# Side-chain replacements in a minibinder against a bacterial DUF1330 protein

How does a binder grip a surface with so few large side chains? This site on a bacterial DUF1330 domain-containing protein is rich in alanine, glycine and proline, with several acidic residues alongside. Such a surface offers shallow nonpolar patches and exposed backbone, whose polar groups are costly to bury without a hydrogen-bond partner.

Target sequence: MATAYWIAIYRSISDPQRHKKYAEIAGPAIAAAGGEFLARSGEFTSLYPDSAVRIVLIQFPSHEAALDCYNSDEYQRACAVLGDAVEREVRIVDALG

The 63-residue minibinder met it with two helices and a C-terminal tail.

Starting sequence: SEEERKELLRILRRLFLKNARNIFRELVEQGKKKEAREASKEFQKIYMKYFKDVEDEDDEFGQ

This is the structural model for those sequences.
């Protein structure tokens, strides 16, 4: 089975307190599904103009594990807390090889 | 003291989550998908019982 990457690009974080509460719930859910943070930062170099304010990269042991994490009751509970506190794009992509 | 107890709980929380992740990953690597899902559910139950109110400064940014 190929590992997979969860890539999140945040465009805005309008309510940092709800984002923090989301993270407190989501972090344990991600760990329980085998996710490991490889990068998460509000500091990065943009080589082209963009609006990104935070980037998160998580490695999961499989694409299925990442999807199961997203669909889990605990992660969805975290998403409910997050609501419209952020604008973000999140993708799951398989590792090469 | 209360500060020493809080620090111990933070350490135990970090160790618990690290071990949960490693166990899940090992089961998936062995092709044991059902066992991995069951372990994940058990890890969440234990976390909610013992660690849900324990803060970890390093996880505040989350995902």
């Amino acid at each position: 089975m190929a590992t997979a990457y969860w890539i999140a690009i945040y465009r805005s974080i309008s309510d940092p307190q709800r984002h923090k509460k989301y993270a407190e719930i989501a972090g344990p859910a991600i760990a329980a599904a085998g996710g490991e943070f490889l990068a998460r930062s509000g500091e990065f170099t943009s080589l082209y103009p963009d609006s990104a304010v935070r980037i998160v990269l998580i490695q999961f042991p499989s694409h299925e594990a990442a999807l199961d994490c997203y669909n889990s009751d605990e992660y969805q509970r975290a998403c409910a807390v997050l609501g419209d506190a952020v604008e973000r794009e999140v993708r799951i992509v398989d590792a090469l090889g | 003291s209360e500060e020493e107890r809080k620090e111990l709980l933070r350490i135990l929380r970090r160790l618990f989550l690290k071990n949960a992740r490693n166990i899940f990953r090992e089961l998936v690597e062995q092709g044991k998908k059902k066992e991995a899902r069951e372990a994940s559910k058990e890890f969440q139950k234990i976390y909610m019982k013992y660690f849900k109110d324990v803060e970890d400064e390093d996880d505040e940014f989350g995902q």

All structures here were computed, as was every judgment of whether binding rose, fell or held steady; nothing was measured. Each trial was compared with the parent sequence, meaning the best design up to that point. Replacements always refer to binder residues.

## Trial 1: R25->Q

R25, in helix 1, hydrogen-bonded to the target's G34 backbone and to both backbone and side chain of Q59, while resting against G34 and P61. With glutamine there, the design was predicted to bind far worse and was dropped. No reliable bound arrangement emerged, probably because the shorter, neutral side chain could not reproduce arginine's hydrogen bonds.

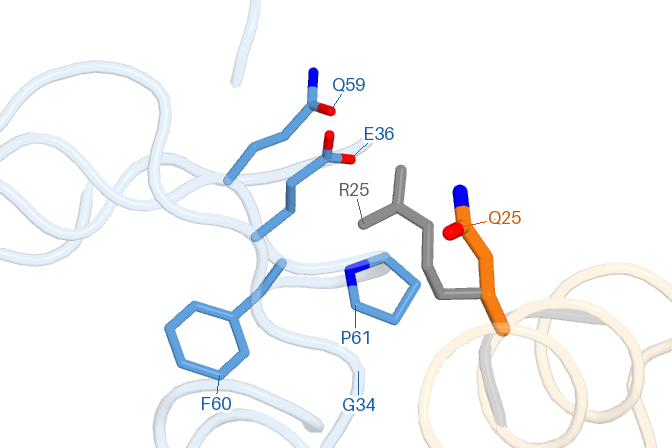
R25->Q overlaid on the parent's pose near target G34, Q59 and P61, with the old side chain gray, the new one orange and target residues blue. Here and below, any dashes link polar atoms that lie close in one sampled model; some don't hold up in repeat predictions, and the text doesn't count them.

## Trial 2: R21->Q/K33->S

R21, in helix 1, lay across target A31, G34, G35 and E36 and hydrogen-bonded to the G35 backbone. K33, in helix 2, touched target M1 and formed a salt bridge with E64. The pair was expected to help, and this variant became the parent sequence.

Q21 kept the arginine's contacts, whereas S33 hardly reached M1 or E64. Elsewhere, binder Q44 gained contact with target A29, and binder F61 with A31. Neither positive charge appeared essential, but the gain could not be assigned to either replacement.

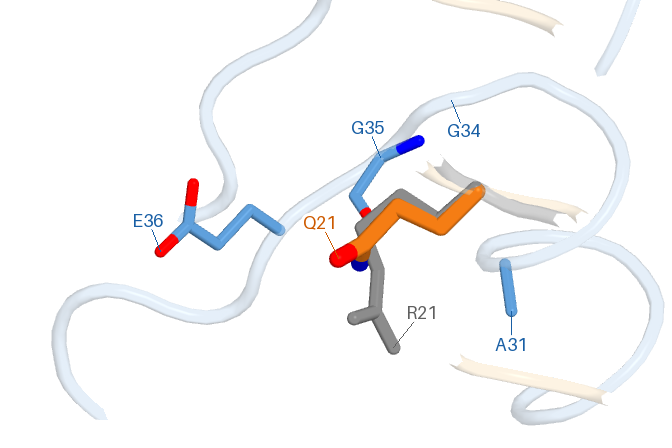
R21->Q beside target A31, G34, G35 and E36.

## Trial 3: R25->L/Q63->Y

R25 held its hydrogen bonds to target G34 and Q59, while Q63, at the tail's tip, hydrogen-bonded to target Y10 and R54 and touched Y22 and F37. Predicted binding was far worse, and the variant could not be placed with confidence. Leucine's inability to form side-chain hydrogen bonds was a plausible cause, although the tyrosine may have contributed.

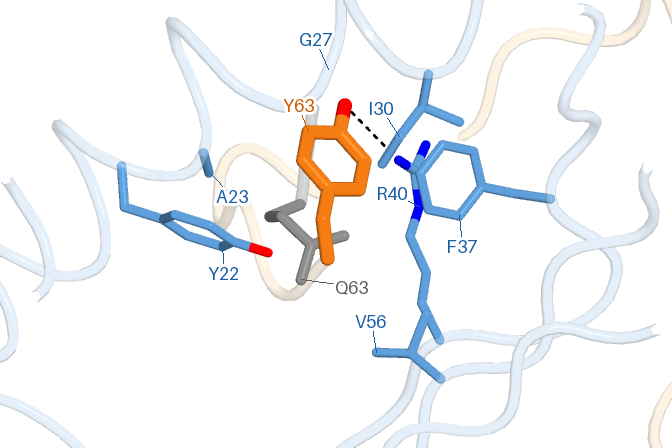
Q63->Y with target Y22, I30, F37 and R40.

## Trial 4: S40->N/E57->W

S40, in helix 2, hydrogen-bonded to the backbone of target A32, and the tail's E57 only grazed target K20. These replacements were expected to hurt badly. There was no trustworthy complex to inspect, but asparagine may have been too long for serine's close approach, or tryptophan may have disturbed the tail.

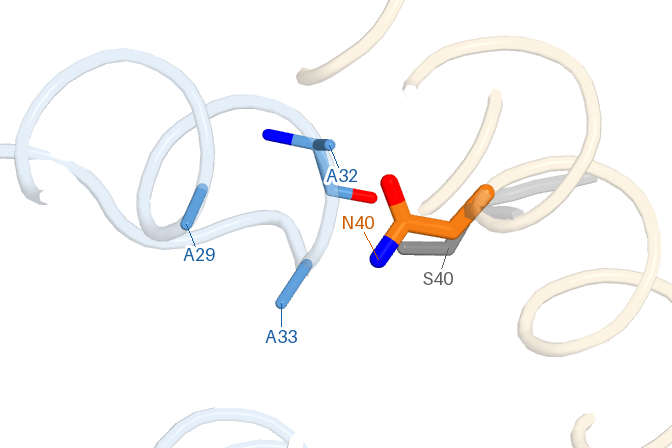
S40->N overlaid on the parent's pose beside target A29, A32 and A33.

## Trial 5: Y47->F

Y47, in helix 2, rested against target P28. Removing just its hydroxyl gave a design predicted to bind far worse, with no dependable placement. The contacts did not explain this, since phenylalanine retains a ring that could cover proline.

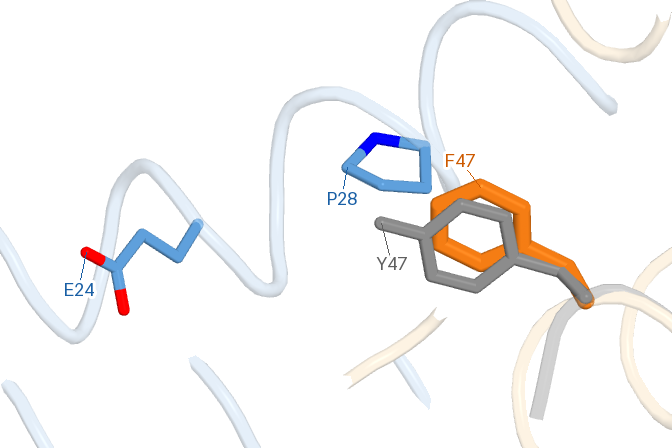
Y47->F overlaid on the parent's pose near target E24 and P28.

## Trial 6: D59->Y

D59, in the tail, made only marginal contact with target R40. Tyrosine was expected to hurt greatly, and the binding mode became uncertain. D59 had formed a salt bridge with R40 in the starting design, so lost charge attraction was a possible reason.

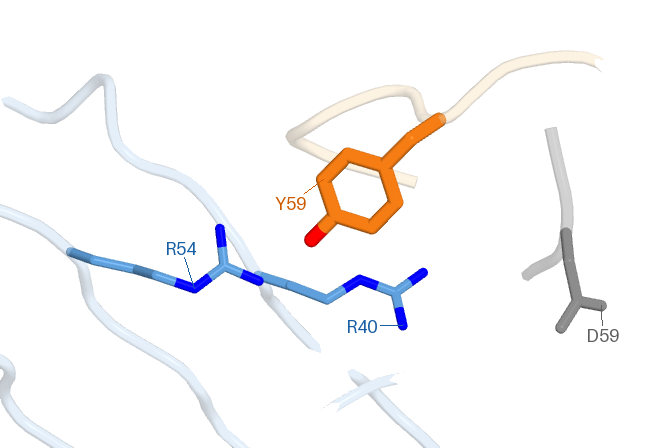
D59->Y overlaid on the parent's pose near target R40 and R54.

## Trial 7: R25->Q/S40->M

Both original residues hydrogen-bonded to target backbone, R25 at G34 and Q59 and S40 at A32. The variant was predicted to bind far worse and had no convincing docked structure. R25->Q had been damaging alone, so little could be concluded about methionine.

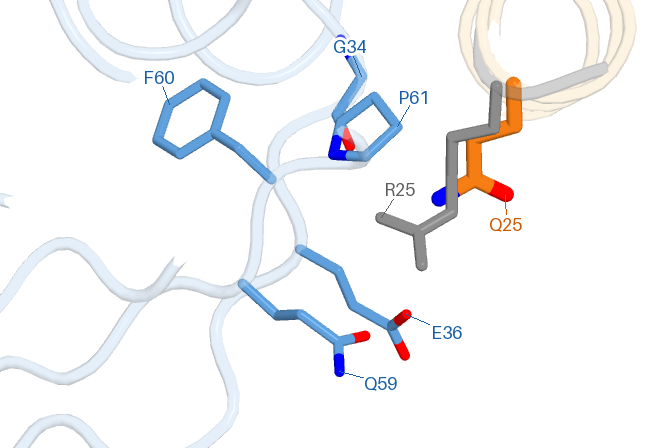
R25->Q overlaid on the parent's pose beside target G34, Q59 and P61.

## Trial 8: R13->I/Y47->N

R13, in helix 1, only brushed target P28, the proline that Y47 lay against. Together the replacements were expected to hurt severely, and the complex was poorly defined. Loss of the tyrosine seemed the likelier cause, given trial 5, but R13->I was never tested alone.

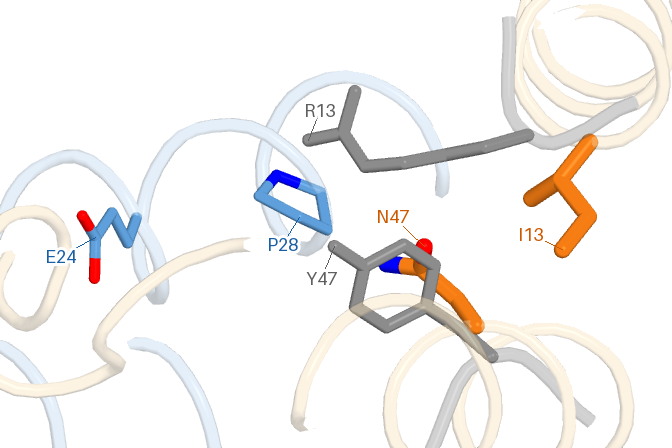
Y47->N and R13->I overlaid on the parent's pose near target E24 and P28.

## Trial 9: F24->T

F24, in helix 1, spread its ring over target A33, G34, P61 and A65. The threonine variant was predicted to bind far better and became the parent sequence.

T24 sat against target A32, A33 and G34 and hydrogen-bonded to the A32 backbone. Binder S33 also gained a hydrogen bond to target E64, while binder R37 and M48 settled against D68 and E74, respectively. A small side chain probably satisfied exposed backbone while letting helix 2 fit more closely.

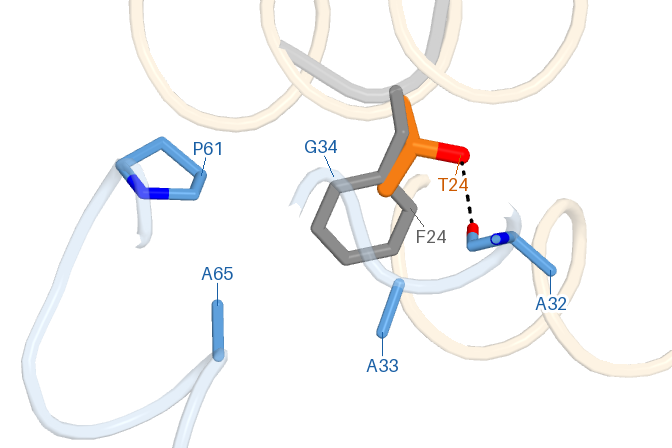
F24->T among target A32, A33, G34, P61 and A65.

## Trial 10: Q63->I

In the new parent, Q63 touched target Y22 and F37 and hydrogen-bonded to Y22 and, through its own backbone, R54. Isoleucine left predicted binding about the same and was not kept. I63 retained only a glancing contact with R54, suggesting that the terminal residue's interactions contributed little.

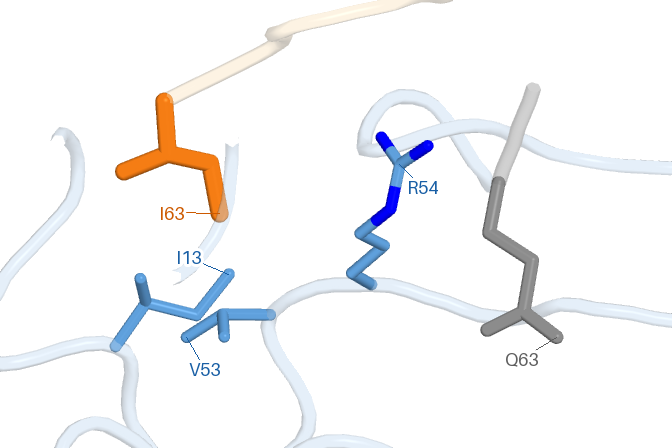
Q63->I near target I13, V53 and R54, with the parent overlaid on the variant's pose.

## Trial 11: L17->A

L17, in helix 1, covered target P28 and A31. Trimming it to alanine was expected to hurt a great deal, and no credible bound structure remained. Because those target side chains are small, the binder probably had to supply the nonpolar reach, which a methyl group could not do.

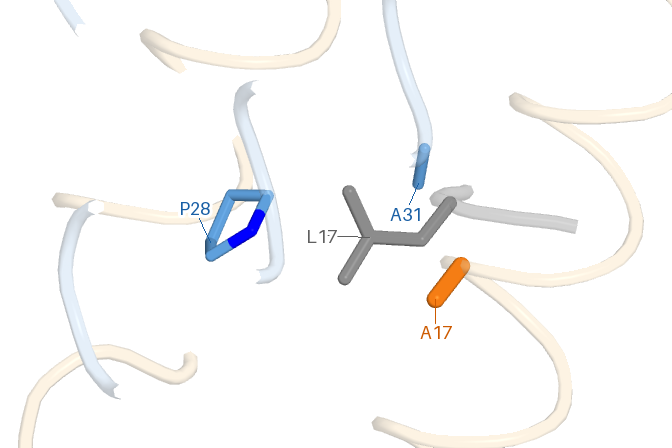
L17->A opposite target P28 and A31.

## Trial 12: Q44->M

Q44, in helix 2, contacted target A29, A32 and E74. With methionine, the design was predicted to bind better, and the replacement was carried forward. M44 kept those contacts and added P28, although binder M48 lost touch with target E74. A flexible, nonpolar chain likely suited this proline and alanine surface better than an amide did.

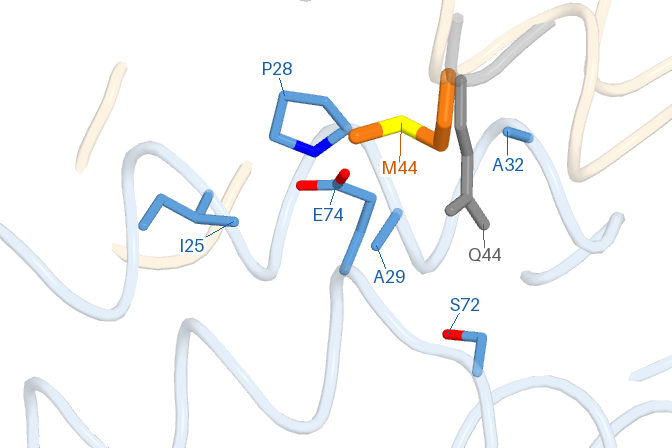
Q44->M beside target P28, A29, A32 and E74.

## Trial 13: E60->F

The tail's E60 hydrogen-bonded to target R40 through its own backbone. Phenylalanine was expected to make little difference, so the parent sequence stayed. F60 made the same bond, consistent with an interaction that did not depend on the side chain.

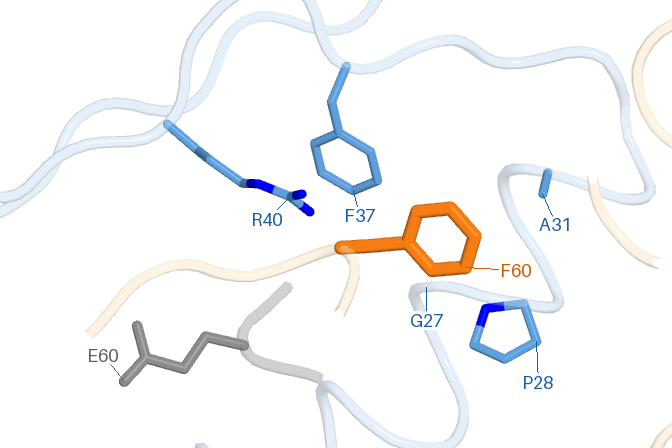
E60->F near target P28, F37 and R40, with the parent overlaid on the variant's pose.

## Trial 14: L17->F/F43->W

L17 lay on target P28 and A31, while F43, in helix 2, scarcely reached A32. The enlarged pair was predicted to bind far worse.

F17 kept leucine's partners, and W43 now pressed against target A32. Binder V28 and Q63 gained contacts too, but Q21 lost target A31 and G62 lost its backbone bond to target R40. The added bulk may have shifted the binder out of its close fit, though neither replacement could be singled out.

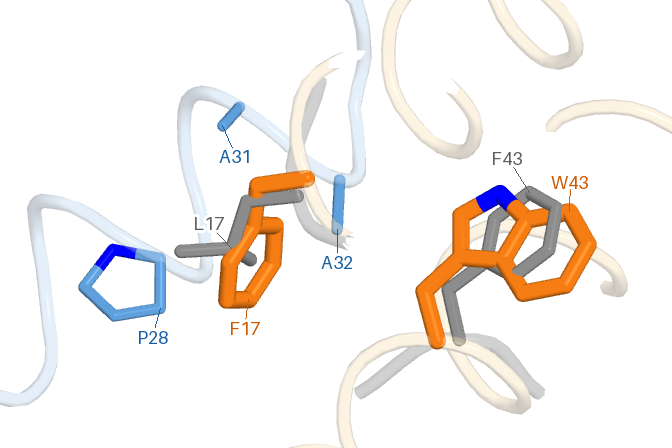
L17->F and F43->W with target P28, A31 and A32.

## Trial 15: Q21->R/T24->L

Q21 touched target A31 and G34 and hydrogen-bonded to the G35 backbone. T24 contacted A32 through G34 and bonded to the A32 backbone. This combination was expected to hurt substantially.

R21 spread onto target G35 and E36, and L24 touched A32 and A33, but both hydrogen bonds were gone. Binder G62 also switched its backbone bond from target R40 to R54. Covering target backbone without bonding to it was a plausible cost, with each replacement's share unresolved.

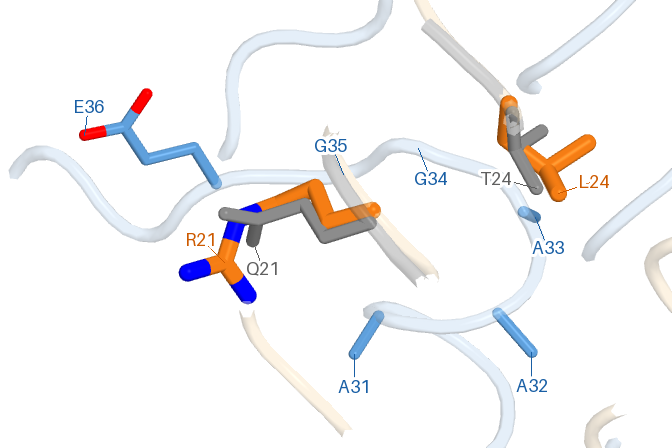
Q21->R and T24->L along target A31 through E36.

## Trial 16: V28->M/F61->L

V28, in helix 1, leaned on target P61, and the tail's F61 skimmed target G27, F37 and R40. The variant was predicted to bind worse and was set aside. M28 extended its reach to target E64 and A65, while the backbones of binder L61 and Q63 bonded to target R40 and Y22, respectively. These added contacts did not account for the decline.

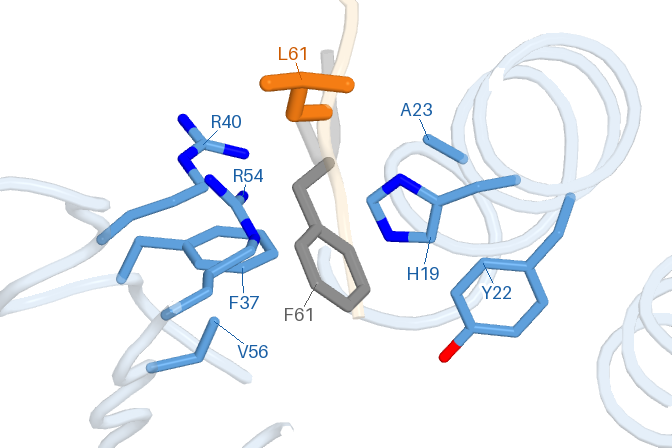
F61->L with target Y22, F37, R40 and R54.

## Trial 17: T24->Y

T24 sat against target A32, A33 and G34, hydrogen-bonded to the A32 backbone. Tyrosine made predicted binding far worse, so threonine stayed. Y24 touched target A33, G34, P61 and A65, as phenylalanine had. The A32 bond disappeared, along with the one from binder S33 to target E64. A hydroxyl apparently helped here only on a short side chain.

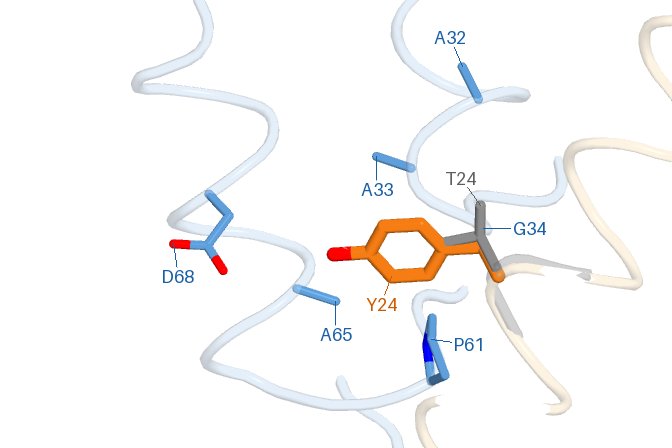
T24->Y among target A32, A33, G34, P61 and A65.

## The resulting design: R21->Q/F24->T/K33->S/Q44->M

The best design in the series came from trial 12. It was predicted to bind far better than the start, with a confidently modelled interface.

Final sequence: SEEERKELLRILRRLFLKNAQNITRELVEQGKSKEAREASKEFMKIYMKYFKDVEDEDDEFGQ

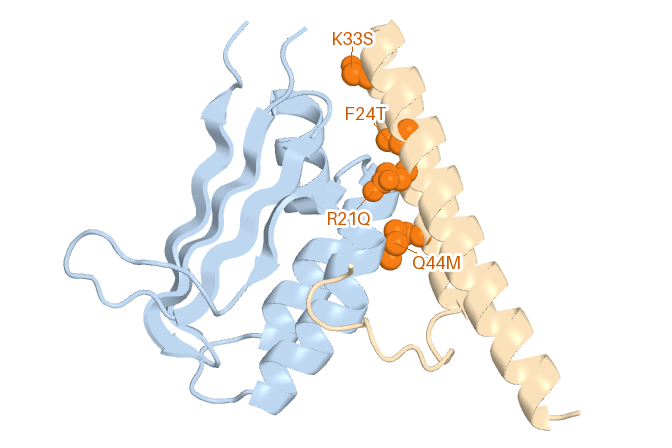
The whole final complex, with the target pale blue, the binder pale orange and side chains that differ from the start as orange spheres.

## What this target wants from a binder

The predictions favored hydrogen bonds to the target's exposed backbone: from binder T24 and S40 to A32, from Q21 to G35, and from R25 to G34 and Q59. The clearest preferences were for a small hydroxyl-bearing residue at 24 and arginine at 25. Evidence for Q21 and S40 came only from paired replacements.

Around target P28, the models favored leucine at binder position 17, methionine at 44 and tyrosine at 47. At the acidic edge, binder R37 paired with target E64 and D68, although it was never varied, and serine sufficed at 33. The tail held target R40 through backbone bonds and tolerated the single replacements at 60 and 63, but not tyrosine in place of D59.

The predictions argued against aromatic bulk at binder position 24, shortening R25 or L17, removing Y47's hydroxyl, and enlarging 17 and 43 together. Extra contacts alone were a poor guide, since several variants gained them and were still predicted to bind worse.